The starting design was a 124-residue nanobody set against the regulatory protein RecX from Gammaproteobacteria, which it met through CDR1 and CDR3. All structures were computed, and each change's effect was inferred from how the modelled interface scored, not measured.

Target sequence: MTEPRPSQEPKPLTEQELRQWLLGLLSRREYSALELKQKLKQKGASAEQITELLEWAQQRDYQNELRYARMQVNAKLHKGYGWFYISQFCAQQGIKKELQQQLLEELNIDWFEVATLAYRKKYADKPIADYQDKLKRIRYLQSRGFGSDTIQLVFAEIKEE

Starting design: QVQLQESGGGLVQPGGSLRLSCAASGRTRHIRIMGWFRQAPGKGREFVASINWSDGSTDYTDSVKGRFTISRDNAKNTMYLQMNNLKPEDTATYYCARLIYSSAYSPEDSVTHWGQGTQVTVSS

A model of the two together, with the target as the first chain:
């Protein structure tokens, strides 16, 4: 008479263990809800556990989508990106369009200064050699996500230099 | 190239008032956002107030709301900070700043141009 040995399988983390791990992440930086969902899945949390943990973190203001989005927008502005680029990045991170619009209105961004910083980082004070060089520089600023009105202002000010 | 110069600092008793000025010169044509930061001894620079140059909208850190008023004079390219009911905690070097946005997670990171600073001391 023999009993089969029960197999040893890794046990999922308890909700309290997941909460402590989650607090550890959030103490170091802001995360999007989408990022946390992905990390919780990798830790083996069930869909129900993920929903409850995200709600718990949000109710306590440990996680906040607006704070995350604000941090990312600030980082991208400092690197010299325009709104078309930043909006696409935010969408990829799961930040809803309504929140993006709220943040855009809140920040009152000086797009001319951001675009000027991007231009100076790439070209410094190098004179525009010819019309084809100007078109290349325009395309560069477009690829960084700046709108045509902003780009026109940058070149108007460079001409005065 | 934008140059920013503060003035109006000084020594004042608790409860008193001061008005700081920041004159902008150089390439000021497209300034959109200006603000004030302050630095107490042993601390980093902290946001105080900002103003949108075009529509006049303002933002303040909580500790100065109701006591400080930021304003501008477009004809003079000058920003002001009216500081009322001053407290010892307001003692700091105050910096004029040009910002790329008016409200931010890390407001100091939004600054592209700094003034030289003016000292405000609130003491008996």
């Amino acid at each position: 008479m023999t009993e089969p040995r029960p197999s040893q399988e890794p046990k999922p983390l308890t909700e309290q263990e997941l909460r402590q791990w989650l607090l550890g992440l959030l103490s170091r930086r802001e995360y999007s809800a989408l990022e946390l969902k992905q990390k919780l899945k990798q830790k083996g949390a069930s869909a129900e556990q993920i929903t409850e943990l995200l709600e718990w973190a949000q109710q306590r203001d440990y996680q906040n989508e607006l704070r995350y989005a604000r941090m990312q927008v600030n980082a991208k502005l400092h690197k010299g990106y325009g709104w078309f680029y930043i909006s696409q990045f935010c969408a990829q991170q799961g930040i809803k369009k309504e929140l993006q619009q709220q943040l855009l209105e809140e920040l009152n961004i000086d797009w001319f200064e951001v675009a000027t910083l991007a231009y100076r980082k790439k070209y410094a004070d190098k004179p525009i050699a010819d019309y084809q060089d100007k078109l290349k520089r325009i395309r560069y600023l477009q690829s960084r996500g700046f709108g045509s009105d902003t780009i026109q202002l940058v070149f108007a000010e460079i001409k005065e230099e | 190239q934008v140059q920013l110069q503060e003035s109006g600092g000084g020594l004042v008793q608790p409860g008193g008032s001061l008005r700081l000025s920041c004159a902008a010169s150089g390439r000021t044509r497209h300034i959109r956002i200006m603000g004030w930061f302050r630095q107490a001894p042993g601390k980093g620079r902290e946001f105080v107030a900002s103003i949108n140059w075009s529509d006049g909208s303002t933002d303040y850190t909580d500790s100065v709301k109701g006591r400080f008023t930021i304003s501008r004079d477009n004809a003079k390219n000058t920003m002001y900070l009216q500081m009322n009911n001053l407290k010892p905690e307001d003692t700091a070097t105050y910096y004029c700043a040009r910002l790329i946005y008016s409200s931010a997670y890390s407001p100091e990171d939004s600054v592209t141009h700094w003034g030289q600073g003016t000292q405000v001391t609130v003491s008996s």

Numbering runs sequentially along each chain, not by an antibody scheme. In CDR1, R27, R29 and H30 faced the target's acidic E157, E160 and E161, while R32 lay against target D110. In CDR3, I100 and Y101 covered the target's nonpolar L77, L107, I109 and V114, and the backbones of I100 and S102 paired with the target's main chain. Binder R98 and T112 converged on target E113.

Round 1 combined S102→P and S103→N, and predicted binding was far weaker. S102 had hydrogen-bonded to target N108 and the backbone of L107, whereas S103 only grazed the target. The variant could not be placed reliably. Proline lacks both a hydroxyl and a backbone NH, a plausible but unisolated cause.

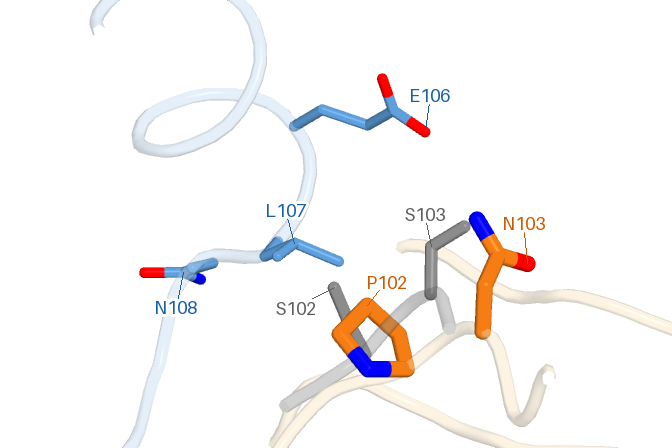
S102→P and S103→N beside target E106, L107 and N108, with old side chains gray, new ones orange and target residues blue. Dashes in these pictures mark polar contacts in a single prediction; the text follows the consensus of the predictions, so the two can differ.

Round 2, R29→I with Y101→A, gave a poorer predicted binder with no dependable pose. R29 had formed salt bridges with target E157 and E160. Y101 had hydrogen-bonded to target N74 and covered L77, L107 and I109, a surface alanine is too small to span. Either loss could have been responsible.

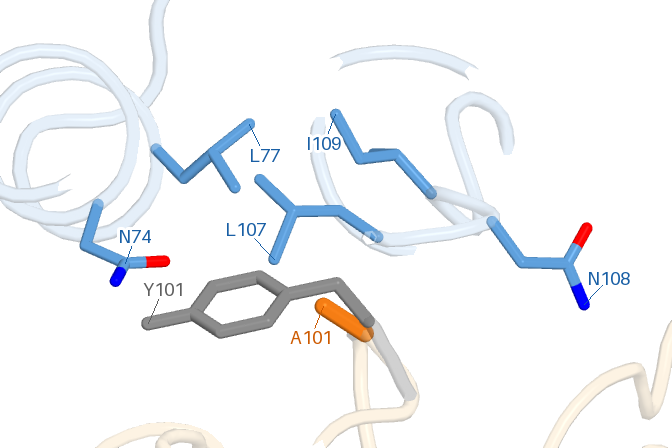
Y101→A among target N74, L77, L107 and I109.

With Y105→K and T112→K in round 3, the modelled interaction became much weaker and its geometry uncertain. Y105 had rested on target R70, where lysine would bring like charges together. T112 had hydrogen-bonded to target E113 and touched L117, in a space that may not suit a long side chain, even one of complementary charge.

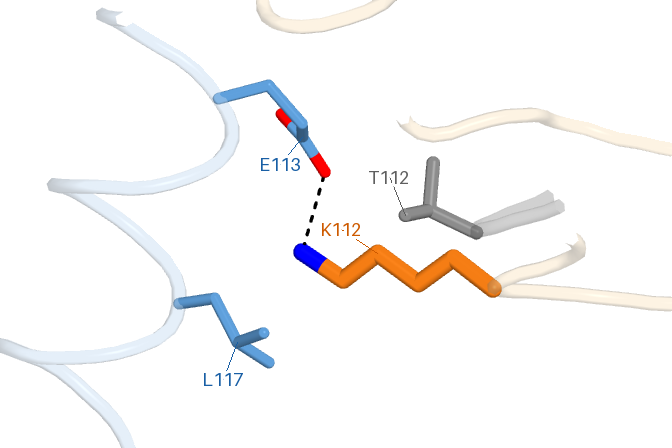
T112→K beside target E113 and L117.

Round 4 introduced S57→F and T112→D and was far inferior by the score. No convincing pose emerged. Since S57 had made no steady contact, suspicion fell on the new aspartate, which would put a negative charge beside target E113.

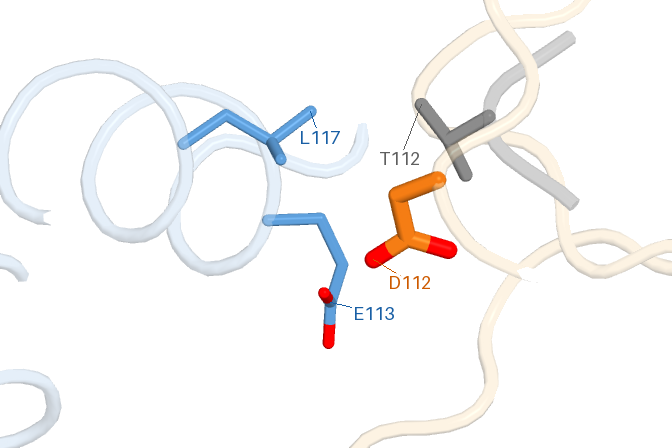
T112→D beside target E113 and L117.

The round 5 variant, H30→G with A104→D, was expected to be a much weaker binder, and its placement was unresolved. H30 had lain against target F112 and hydrogen-bonded to E157, roles glycine cannot fill. A104 had no steady partner, although added negative charge near this acidic site may also have hurt.

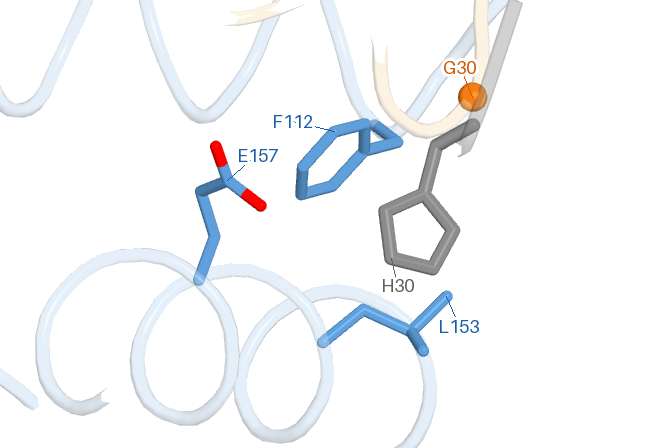
H30→G near target F112, L153 and E157.

Round 6 tried I33→V alone, leaving predicted binding about the same. Both side chains only skimmed the target loop around N108 and D110, so the lost methyl group apparently mattered little. The change was not kept.

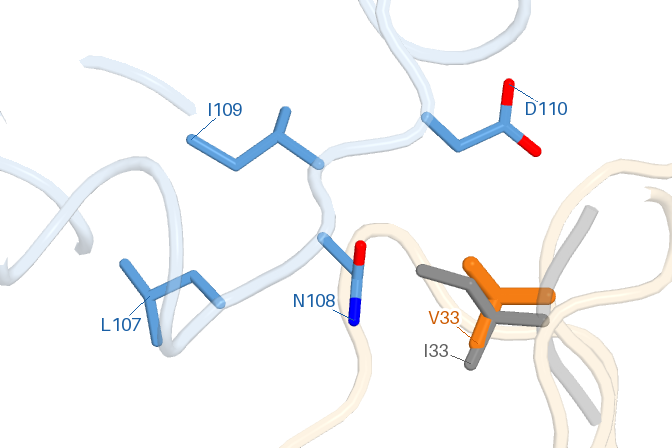
I33→V next to target L107, N108, I109 and D110.

In round 7, N52→G and Y105→L scored about level with the parent. Glycine gave up a marginal contact with target N108, and binder I100 lost its packing against target L77. Leucine still rested on target R70, suggesting that an aromatic ring was dispensable there. The starting design remained the parent.

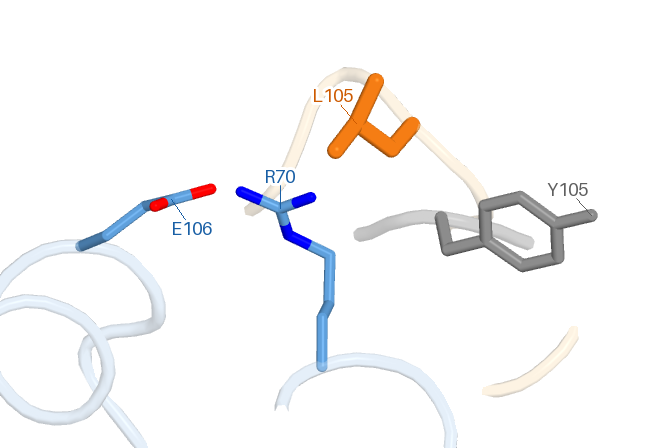
Y105→L near target R70 and E106, with the old binder laid onto the new pose.

Round 8 paired N52→D with I100→L, and the modelled interaction got stronger. Where asparagine had only brushed target N108, aspartate formed a hydrogen bond, as suits a carboxylate facing an amide. L100 kept the packing against target L77, E113 and V114 and the backbone bond to D110. Either the new bond or a better-fitting leucine could have helped, and both changes were carried forward.

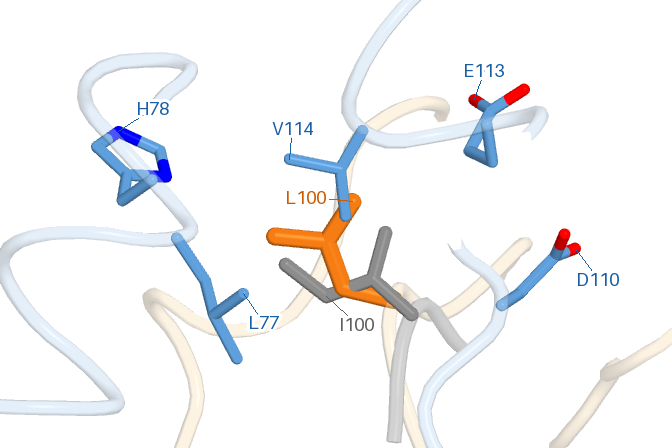
I100→L among target L77, H78, D110, E113 and V114.

Round 9, R27→T with Y101→F, produced a far poorer predicted binder. In the parent, R27 formed a salt bridge with target D125 while lying near the like-charged R120; threonine simply leaned on target E161. Phenylalanine preserved the ring's packing but, lacking a hydroxyl, lost the hydrogen bond to target N74. Either polar loss might have outweighed a new contact between binder S103 and target L107.

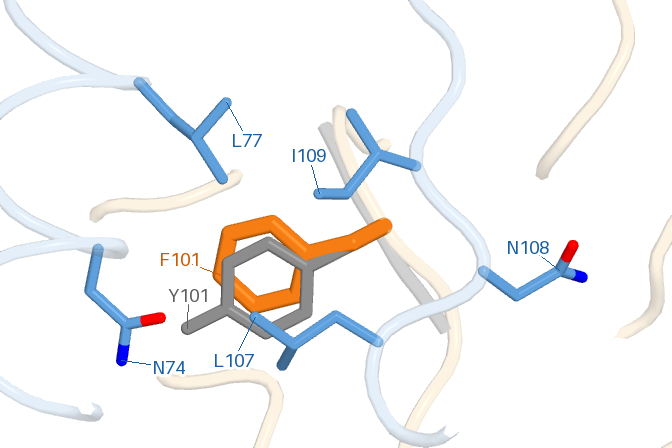
Y101→F among target N74, L77, L107 and I109.

After H30→R in round 10, predicted binding was stronger. Arginine still lay against target F112 and E157, though without histidine's hydrogen bond, and binder R32 gained a bond to the backbone of target N108. A positive charge probably suited these acidic surroundings. This variant became the parent.

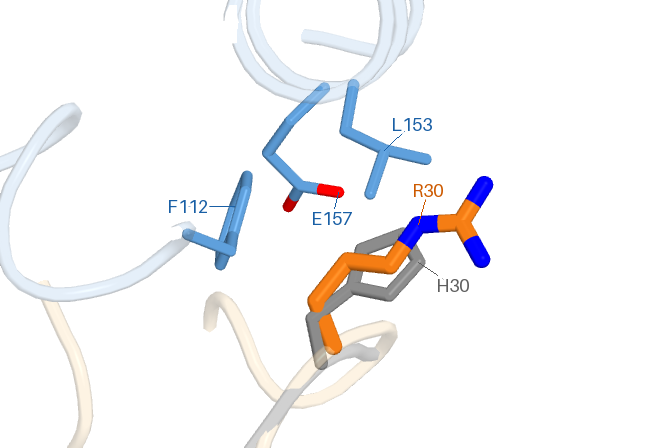
H30→R near target F112, L153 and E157.

Round 11 brought R30→Y and R32→Y, which were greatly inferior by the score and left no trustworthy pose. R30 had contacted target F112 and E157, while R32 had hydrogen-bonded to target N108 and I109 and rested on D110. Neutral rings presumably could not replace these flexible, charged donors, though the individual effects were not separated.

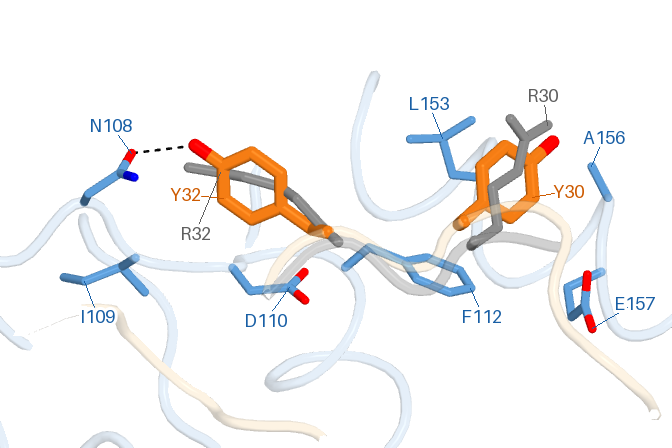
R30→Y and R32→Y with target N108, I109, D110, F112 and E157.

Round 12 combined A104→P and S106→A, giving a better predicted binder. Neither position touched the target steadily, before or after. Nearby, binder P107 and D109 gained packing and a hydrogen bond, respectively, with target N74, while L100 and Y105 lost contacts with target H78 and E106. The effect was probably indirect, perhaps through the shape or stiffness of CDR3. Both changes were kept.

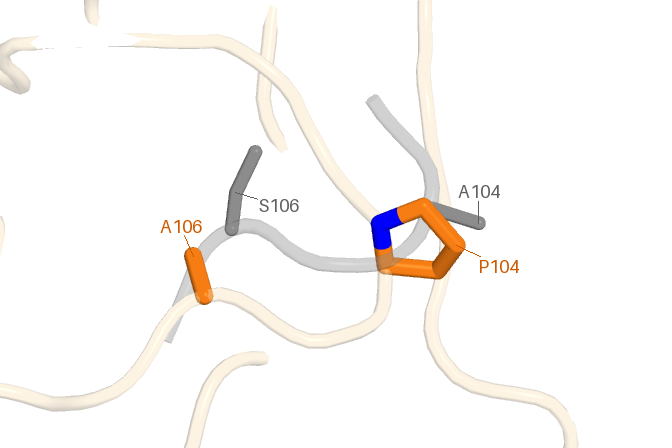
A104→P and S106→A, with no target residue close enough to be drawn.

With I33→R and S110→R in round 13, predicted binding was much weaker, and the binder found no reliable position. I33 had sat at the edge of target N108 and D110, and binder S110 had grazed target N74. Such faint contacts did not explain the drop, though bulky arginines may have crowded the interface or disturbed the loops.

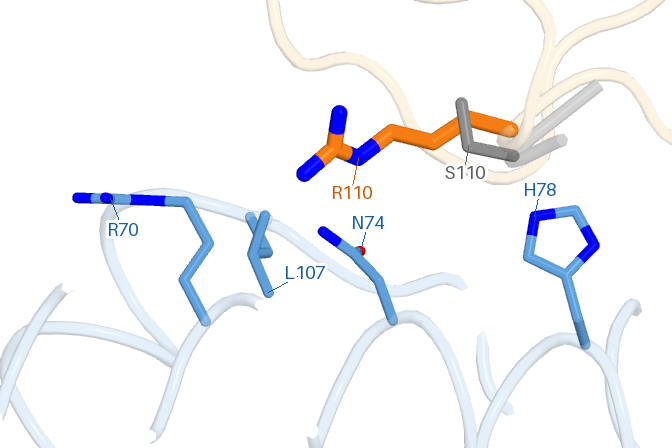
S110→R near target R70, N74, H78 and L107.

Round 14, R27→K with T112→S, was superior by the score. R27 had formed a salt bridge with target E161 in this parent but lay close to target R120. Lysine lost that bridge and the like-charge approach, stayed against E161 and hydrogen-bonded to the backbone of target E157. Serine kept the hydrogen bond to target E113 and also nestled against it, while binder D109 gained packing with target H78. Both changes were retained, and neither could be credited alone.

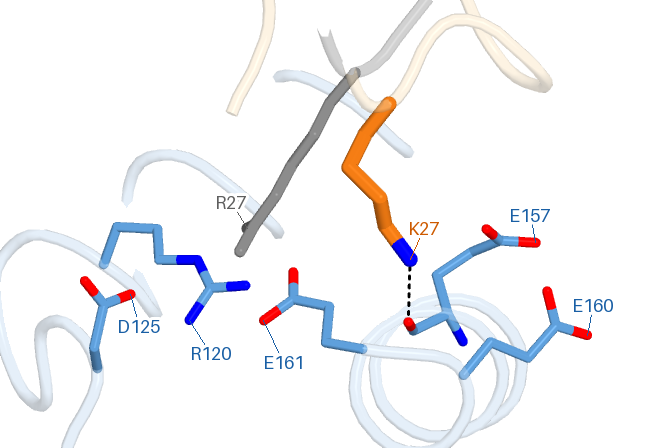
R27→K with target R120, D125, E157, E160 and E161.

In round 15, R30→K and L100→M made the modelled interaction weaker. Lysine still touched target F112 but lost the salt bridge that R30 by then made with E157. Methionine kept the backbone bond while trading contact with target E113 for L117. Binder D109 also lost its bond to target N74 and its packing against H78. Shape seemed to matter beyond charge or hydrophobicity, and the parent was retained.

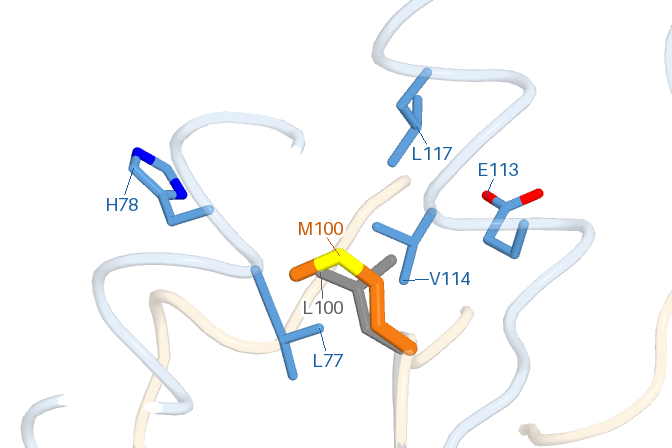
L100→M among target L77, H78, E113, V114 and L117.

The best design overall came from round 14 and was expected to be a far stronger binder than the start, with a confidently predicted interface. It carried R27→K, H30→R, N52→D, I100→L, A104→P, S106→A and T112→S.

Final design: QVQLQESGGGLVQPGGSLRLSCAASGKTRRIRIMGWFRQAPGKGREFVASIDWSDGSTDYTDSVKGRFTISRDNAKNTMYLQMNNLKPEDTATYYCARLLYSSPYAPEDSVSHWGQGTQVTVSS

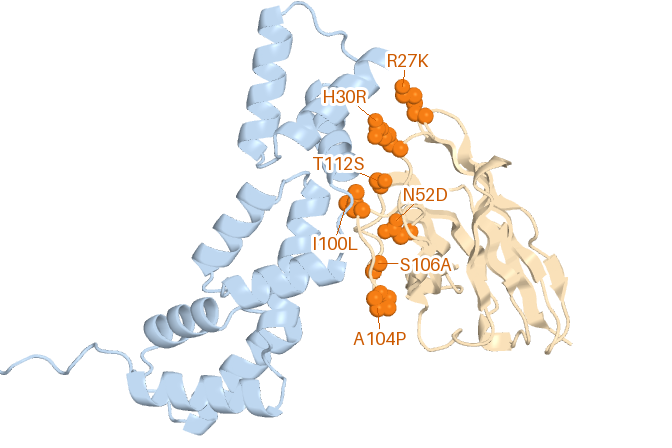
The final complex, with the target pale blue, the binder pale orange and side chains that differ from the start as orange spheres.

Overall, the predictions favored a CDR3 with leucine at 100 and tyrosine at 101 over the target's nonpolar patch, held by backbone pairing from 100 and 102. Target E113 was best met by a small hydroxyl side chain at binder position 112, alongside R98. The preferred CDR1 was basic, with K27, R29 and R30 around target E157, and R32 joined binder D52 at target N108. Proline at 104 with alanine at 106 appeared to help indirectly.

The predictions disfavored variants with proline at binder position 102, alanine or phenylalanine at 101, lysine or aspartate at 112, glycine at 30, neutral replacements for the CDR1 arginines, arginines at 33 and 110, or lysine at 30 with methionine at 100. All of these arose in paired changes, so each caution about a single position remains an inference.